# Editing a minibinder against a lipoate–protein ligase

The target is a lipoate–protein ligase from the TACK group, possibly a single domain of it.

Target sequence: MNAVKVDAELKVPGGKLVRVELEVDGGLIREAKITGDFFLYPEEAIFKLEESLKGVGVDANFEDLISNLLVRMDAQLLGASPLDLANVIRKALSKMKS

Starting binder: SRRFSYARKFMKYKEYREFMREIFKEYRRRVKGKSAEEREKIEEEFIERLEEFAEYMERKLREQ

The predicted pose of the binder on its target:
Amino acid sequence: MNAVKVDAELKVPGGKLVRVELEVDGGLIREAKITGDFFLYPEEAIFKLEESLKGVGVDANFEDLISNLLVRMDAQLLGASPLDLANVIRKALSKMKS
Amino acid sequence: SRRFSYARKFMKYKEYREFMREIFKEYRRRVKGKSAEEREKIEEEFIERLEEFAEYMERKLREQ
């Protein structure tokens, strides 16, 4: 069983891009890299978000996971929403099921 | 030409970190007690300011 690499981009309201790259093995996310034209403060929150996705199942509620993490970190996300990030993650994962 | 998370690209630069700290401190103060409609307008203003700063940082790094 080898890891599968998938990626996706989405345009969010306002024409900005959000991109994700995922490595998935055994129905679990092993690595995640999230980029785009959004702002996230404090600046280290993006790495904590990426780390929090490790070990998460591909069928998880990504919007809730991301929303709860931002609250726990007292982080502010501007230019994209937790739903936008969840949608791009699901878009990338959908490429595995074809 | 690829756009990436500005935090990932710029977080190692002190000028970026200081600007981000101050602008988000101001953002939090500005949105306190505001209606949803007022918060949307404030957010749009701050996104524009953040984008201008990100463009400034990109230009500065390219000129190195």
């Amino acid at each position: 069983m080898n890891a599968v690499k998938v990626d996706a981009e989405l345009k969010v309201p306002g024409g900005k891009l959000v991109r994700v790259e995922l490595e998935v093995d055994g129905g679990l996310i092993r690595e995640a890299k999230i980029t785009g034209d959004f702002f996230l403060y404090p600046e280290e929150a993006i790495f904590k978000l990426e780390e929090s996705l490790k070990g998460v199942g591909v069928d998880a509620n990504f919007e809730d996971l991301i929303s709860n993490l931002l609250v726990r970190m007292d982080a502010q996300l501007l230019g994209a929403s937790p739903l936008d990030l969840a949608n791009v993650i699901r878009k990338a994962l959908s490429k595995m099921k074809s | 030409s690829r756009r990436f998370s500005y935090a990932r690209k710029f977080m190692k630069y002190k000028e970026y970190r200081e600007f981000m700290r101050e602008i988000f401190k101001e953002y939090r103060r500005r949105v306190k007690g505001k209606s949803a409609e007022e918060r949307e307008k404030i957010e749009e203003e701050f996104i524009e300011r953040l984008e201008e700063f990100a463009e400034y940082m990109e230009r500065k790094l390219r000129e190195q």

All structures and outcomes here come from computation, not measurement.

## Around target F39, D74 and L78

Do Y6H, Y27H and E51R together make the binder less sticky in the model?

Prediction: Yes, less sticky. Binder positions 6 and 51 still touch target F39, but position 27 loses target L78, which binder F46 picks up. Arginine at 51 replaces a salt bridge to target K16 with a like charge. That probably hurts, though no edit is isolated.

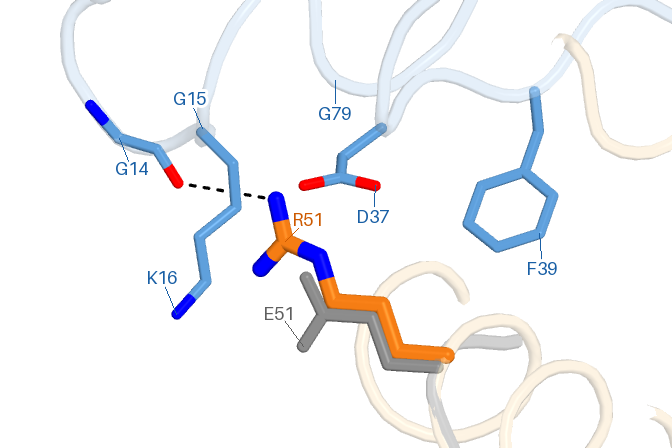
E51R near target K16 and F39, with the old side chain gray, the new orange and target residues blue. These views use one predicted model apiece and draw its polar contacts as dashes; some don't hold up in repeat predictions, and the text doesn't count them.

Is the R28Y mutant predicted to bind worse than the working design?

Prediction: Yes, worse. In helix 2, binder R28 makes a salt bridge to target D74 and hydrogen-bonds to its backbone. Tyrosine keeps only the contact with target Q76, suggesting that the charge pairing matters.

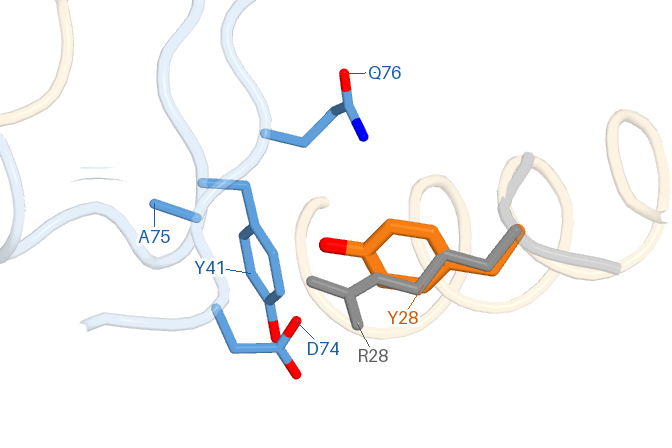
R28Y beside target D74 and Q76.

Does E43Y retain, exceed or fall short of the working design's computed binding?

Prediction: It falls far short. Binder E43, in helix 3, rests against target L78. With tyrosine, the binder cannot be placed reliably, perhaps because the ring crowds this spot.

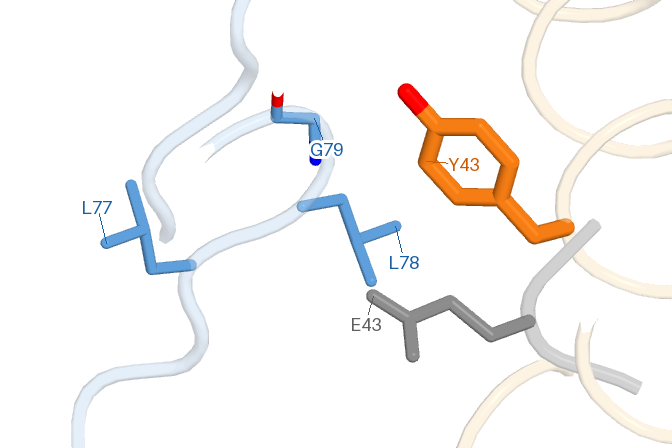
E43Y near target L78 and G79.

## Helix 1 and the hydrophobic patch

Might R8H be expected to weaken binding?

Prediction: No, binding should be similar. Binder R8 makes a salt bridge to target E50 and hydrogen-bonds to the backbone of target I34, but sits near positive target K33. Histidine loses those bonds, yet hydrogen-bonds to E50 and still touches K33 and target F47. Relief from repulsion may offset the loss.

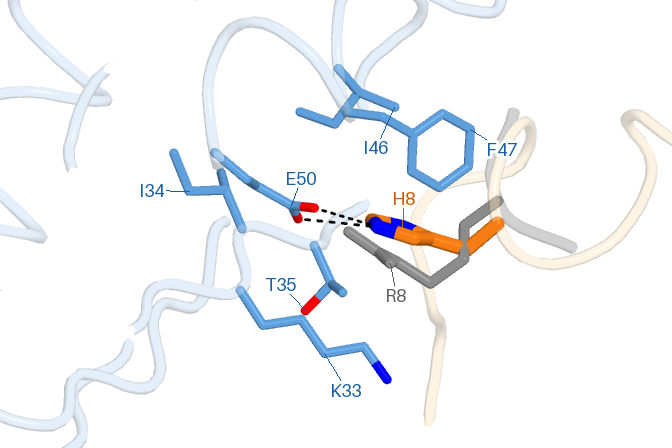
R8H among target K33, F47 and E50.

Does F24L make the binder less sticky in the model?

Prediction: Yes, less sticky. Both side chains reach from helix 2 to target Y41, Q76 and L78, and binder R28 even gains a hydrogen bond to Q76. The contacts don't explain the drop, though a flat ring may fill the space better.

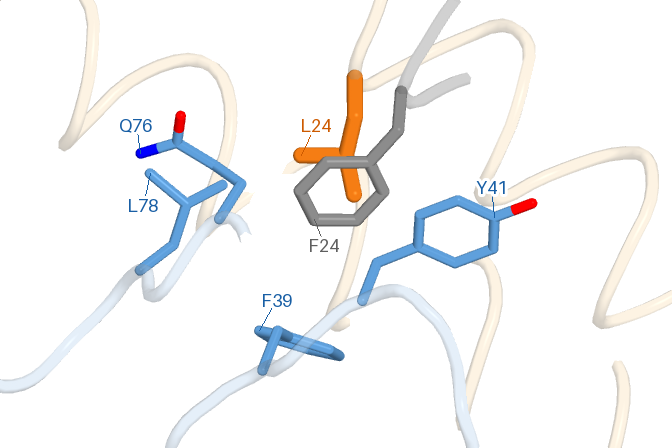
F24L facing target Y41, Q76 and L78.

Is the Y27E mutant predicted to bind worse?

Prediction: Yes, far worse. Binder Y27 covers target L78, and with glutamate no dependable complex emerges. A charge is probably a poor substitute for a ring against this greasy side chain.

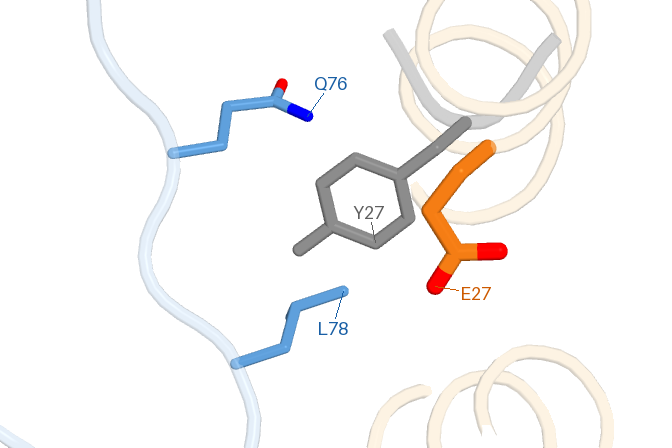
Y27E beside target Q76 and L78.

Does A7L retain, exceed or fall short of the working design's computed binding?

Prediction: It retains it. In helix 1, leucine keeps alanine's contact with target E43 and also reaches target I46. There seems to be room here, but little reward for filling it.

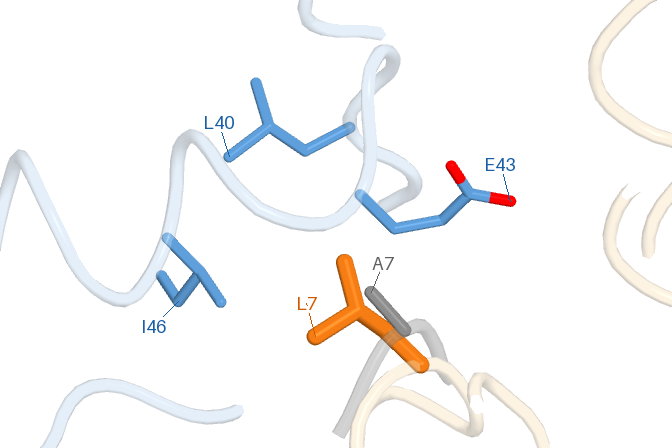
A7L near target E43 and I46.

Might L50Q be expected to bind more poorly?

Prediction: Yes, much more poorly. Binder L50, in helix 3, lies against target F39. Glutamine leaves the binding arrangement uncertain, plausibly because a polar amide is costly to bury against an aromatic ring.

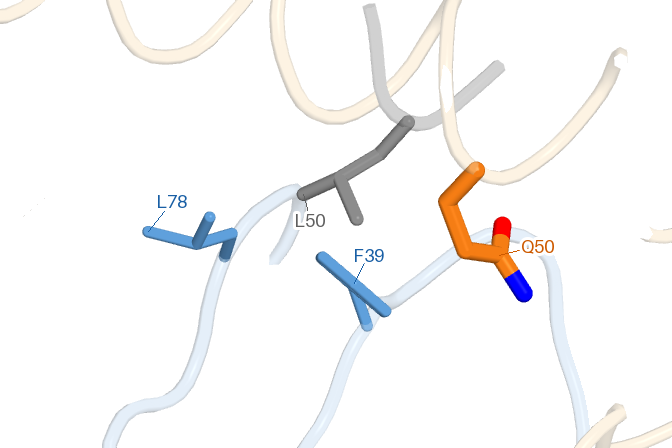
L50Q near target F39 and L78.

Do F24L, Y27W and I47T together reduce modelled stickiness?

Prediction: Yes, greatly. All three original binder residues touch target L78, and the mutant finds no trustworthy placement. F24L hurts less on its own, so the larger ring at 27 or the polar threonine at 47 probably adds to the damage.

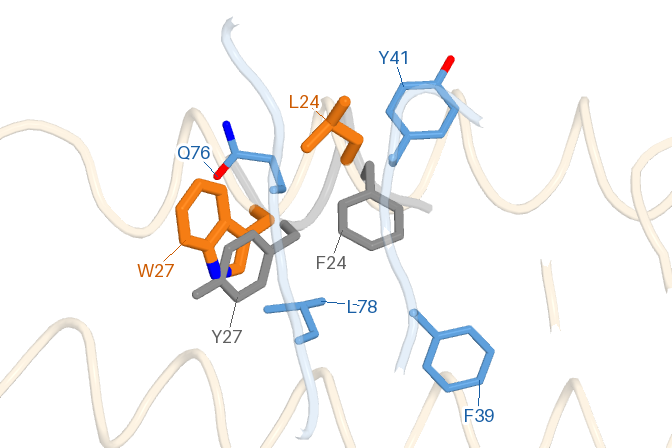
F24L and Y27W around target Y41, Q76 and L78.

## The loops flanking helix 1

Is the F4M mutant predicted to bind worse?

Prediction: No, the two are comparable. Binder F4 leans on target T35, whereas methionine only grazes T35 and target K33. The ring appears dispensable.

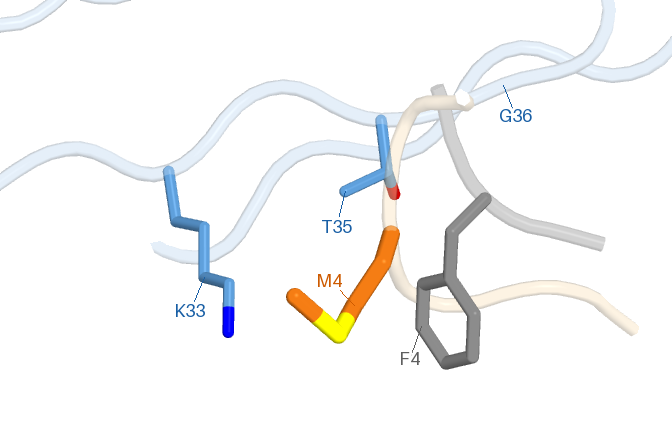
F4M near target K33 and T35.

Does M11V retain, exceed or fall short of the working design's computed binding?

Prediction: It retains it. The shorter valine still meets target E43 but no longer reaches target F47, a contact that apparently adds little.

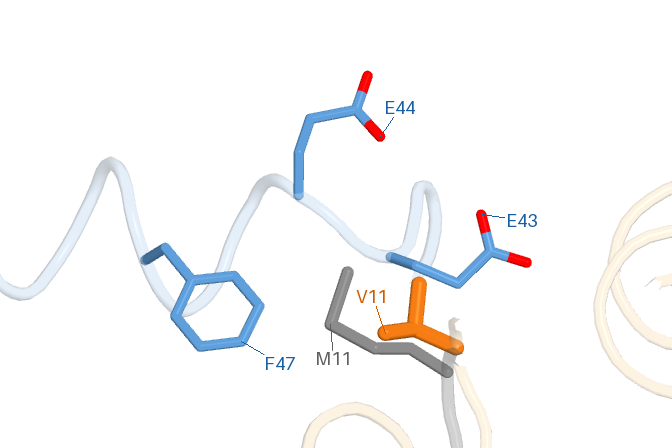
M11V beside target E43 and F47.

## Helix 3 and the surrounding contacts

Might E51D be expected to bind more poorly?

Prediction: No, it should bind better. Like glutamate, aspartate forms a salt bridge with target K16 and touches target F39. The contacts don't explain the gain, though a shorter acid may lose less freedom on pairing. E51D joins the working design.

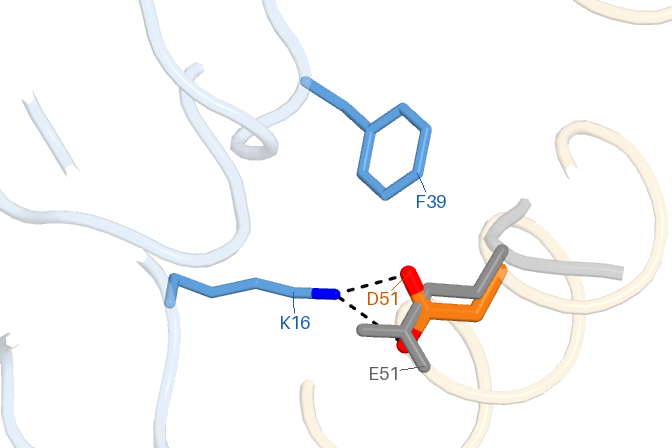
E51D beside target K16 and F39.

Do S5H, R8F and L50I together make the binder less sticky in the model?

Prediction: Yes, much less. Binder position 5 lets go of target T35. Phenylalanine at 8 keeps target F47 but cannot bond to target E50 or I34. Isoleucine at 50 still meets target F39, while binder Y6 loses it, and binder R3 comes near the like charge of target K16. The blame cannot be assigned to one edit.

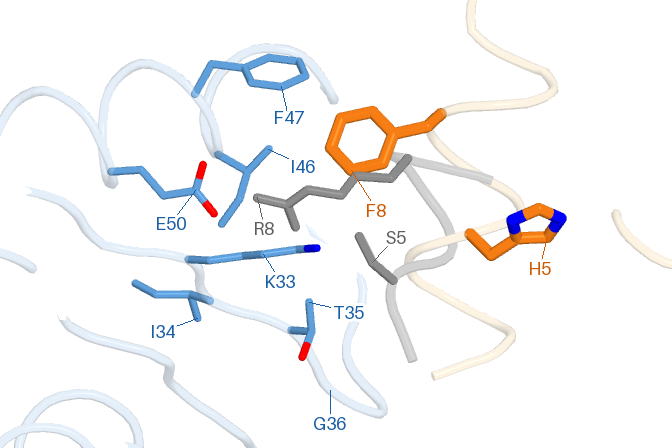
R8F and S5H near target T35, F47 and E50.

Is the mutant with F24A, E43S and L50E predicted to bind worse?

Prediction: Yes, far worse, with no reliable placement. The first two edits shrink side chains that cover target L78, and the third puts a charge where leucine met target F39. Any of these could contribute.

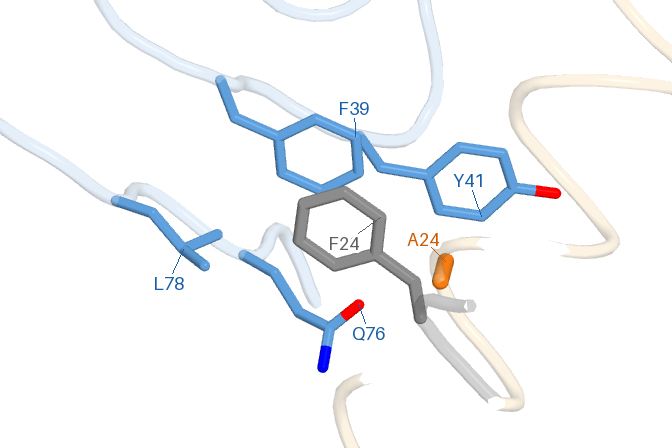
F24A facing target Y41, Q76 and L78.

Does D51Y retain, exceed or fall short of the working design's computed binding?

Prediction: It falls short. Tyrosine touches target K16, D37 and F39 and hydrogen-bonds to the D37 backbone, but gives up the salt bridge to K16. The charge pair seems worth more than the broader contact.

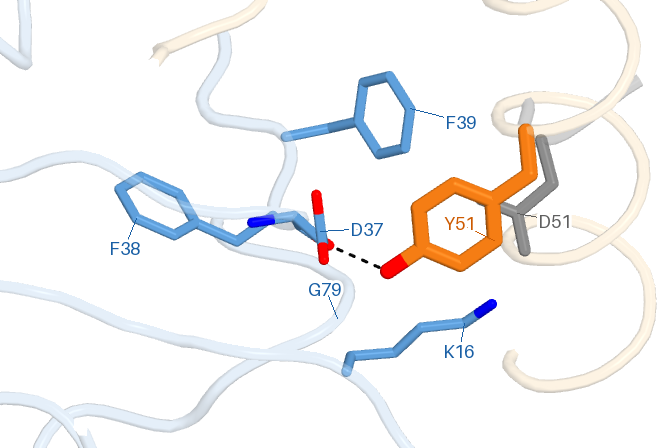
D51Y among target K16, D37 and F39.

Might F4E, M11I and I47L together be expected to weaken binding?

Prediction: No, binding should improve. Leucine at 47 keeps target L78 and G79 and adds target F39, while binder E43 gains a hydrogen bond to the G79 backbone. Position 4 loses a backbone hydrogen bond with target G36, and position 11 loses target F47, which binder A7 picks up. Closer packing at 47 is a plausible cause, but is not tested alone. All three edits join the working design.

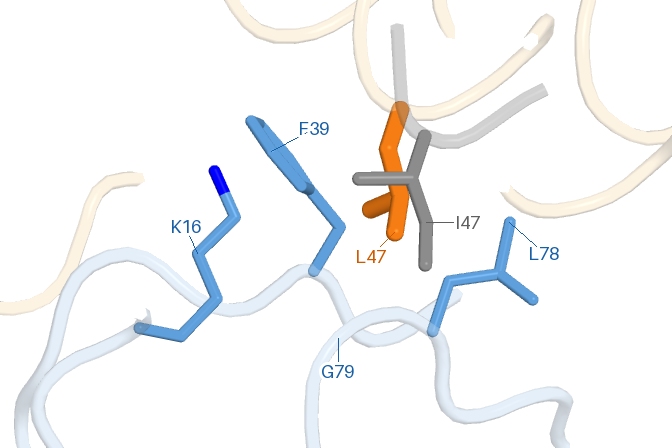
I47L among target F39, L78 and G79.

Do S5E, Y27L and A36E together reduce modelled stickiness?

Prediction: Yes, they do. Leucine at 27 keeps target L78 but loses target Q76, and neither new glutamate holds a steady target contact. Binder E43 also loses its bond to target G79. Losing the ring at 27 may matter, although the edits are not separated.

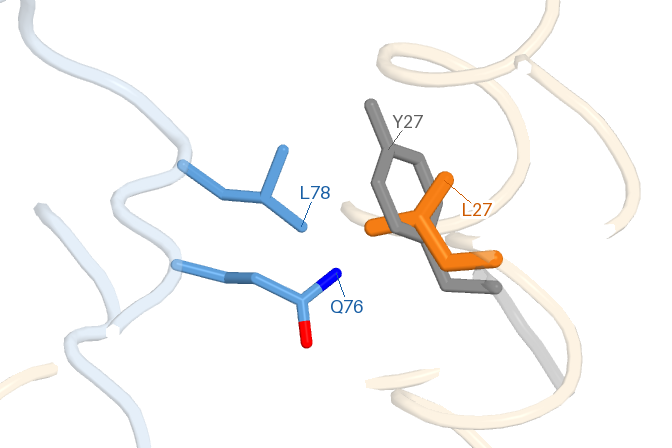
Y27L beside target Q76 and L78.

## What this target wants

The best design carries F4E, M11I, I47L and E51D, and is predicted to bind far better than the start.

Final binder: SRRESYARKFIKYKEYREFMREIFKEYRRRVKGKSAEEREKIEEEFLERLDEFAEYMERKLREQ

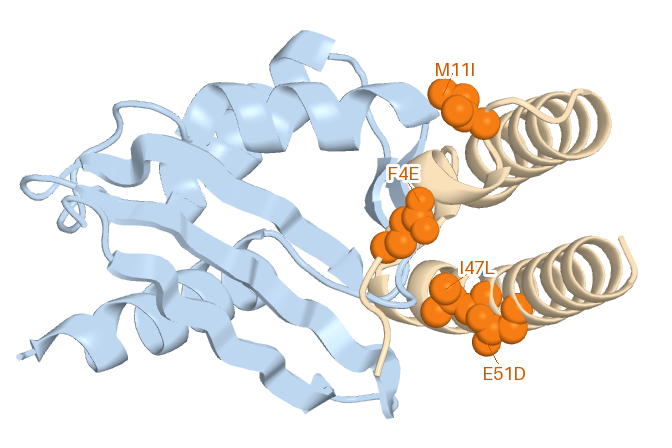
The final complex, with the target pale blue, the binder pale orange and side chains changed from the start as orange spheres.

The predictions favor hydrophobic cover over target F39, Y41 and L78. In the binder, that means phenylalanine at 24, tyrosine at 27 and leucine at 50, with leucine at 47 supported as part of a combined change. Around this patch, they favor arginine at 28 for target D74, aspartate at 51 for target K16, and glutamate at 43 beside target L78 and G79.

Binder positions 4, 7, 8 and 11 are more forgiving, each accepting a single edit with little predicted change. The predictions argue against polar or charged replacements at binder positions 27 and 50, a smaller side chain at 24, a bulky ring at 43, and trading the salt bridge at 28 or 51 for aromatic contact.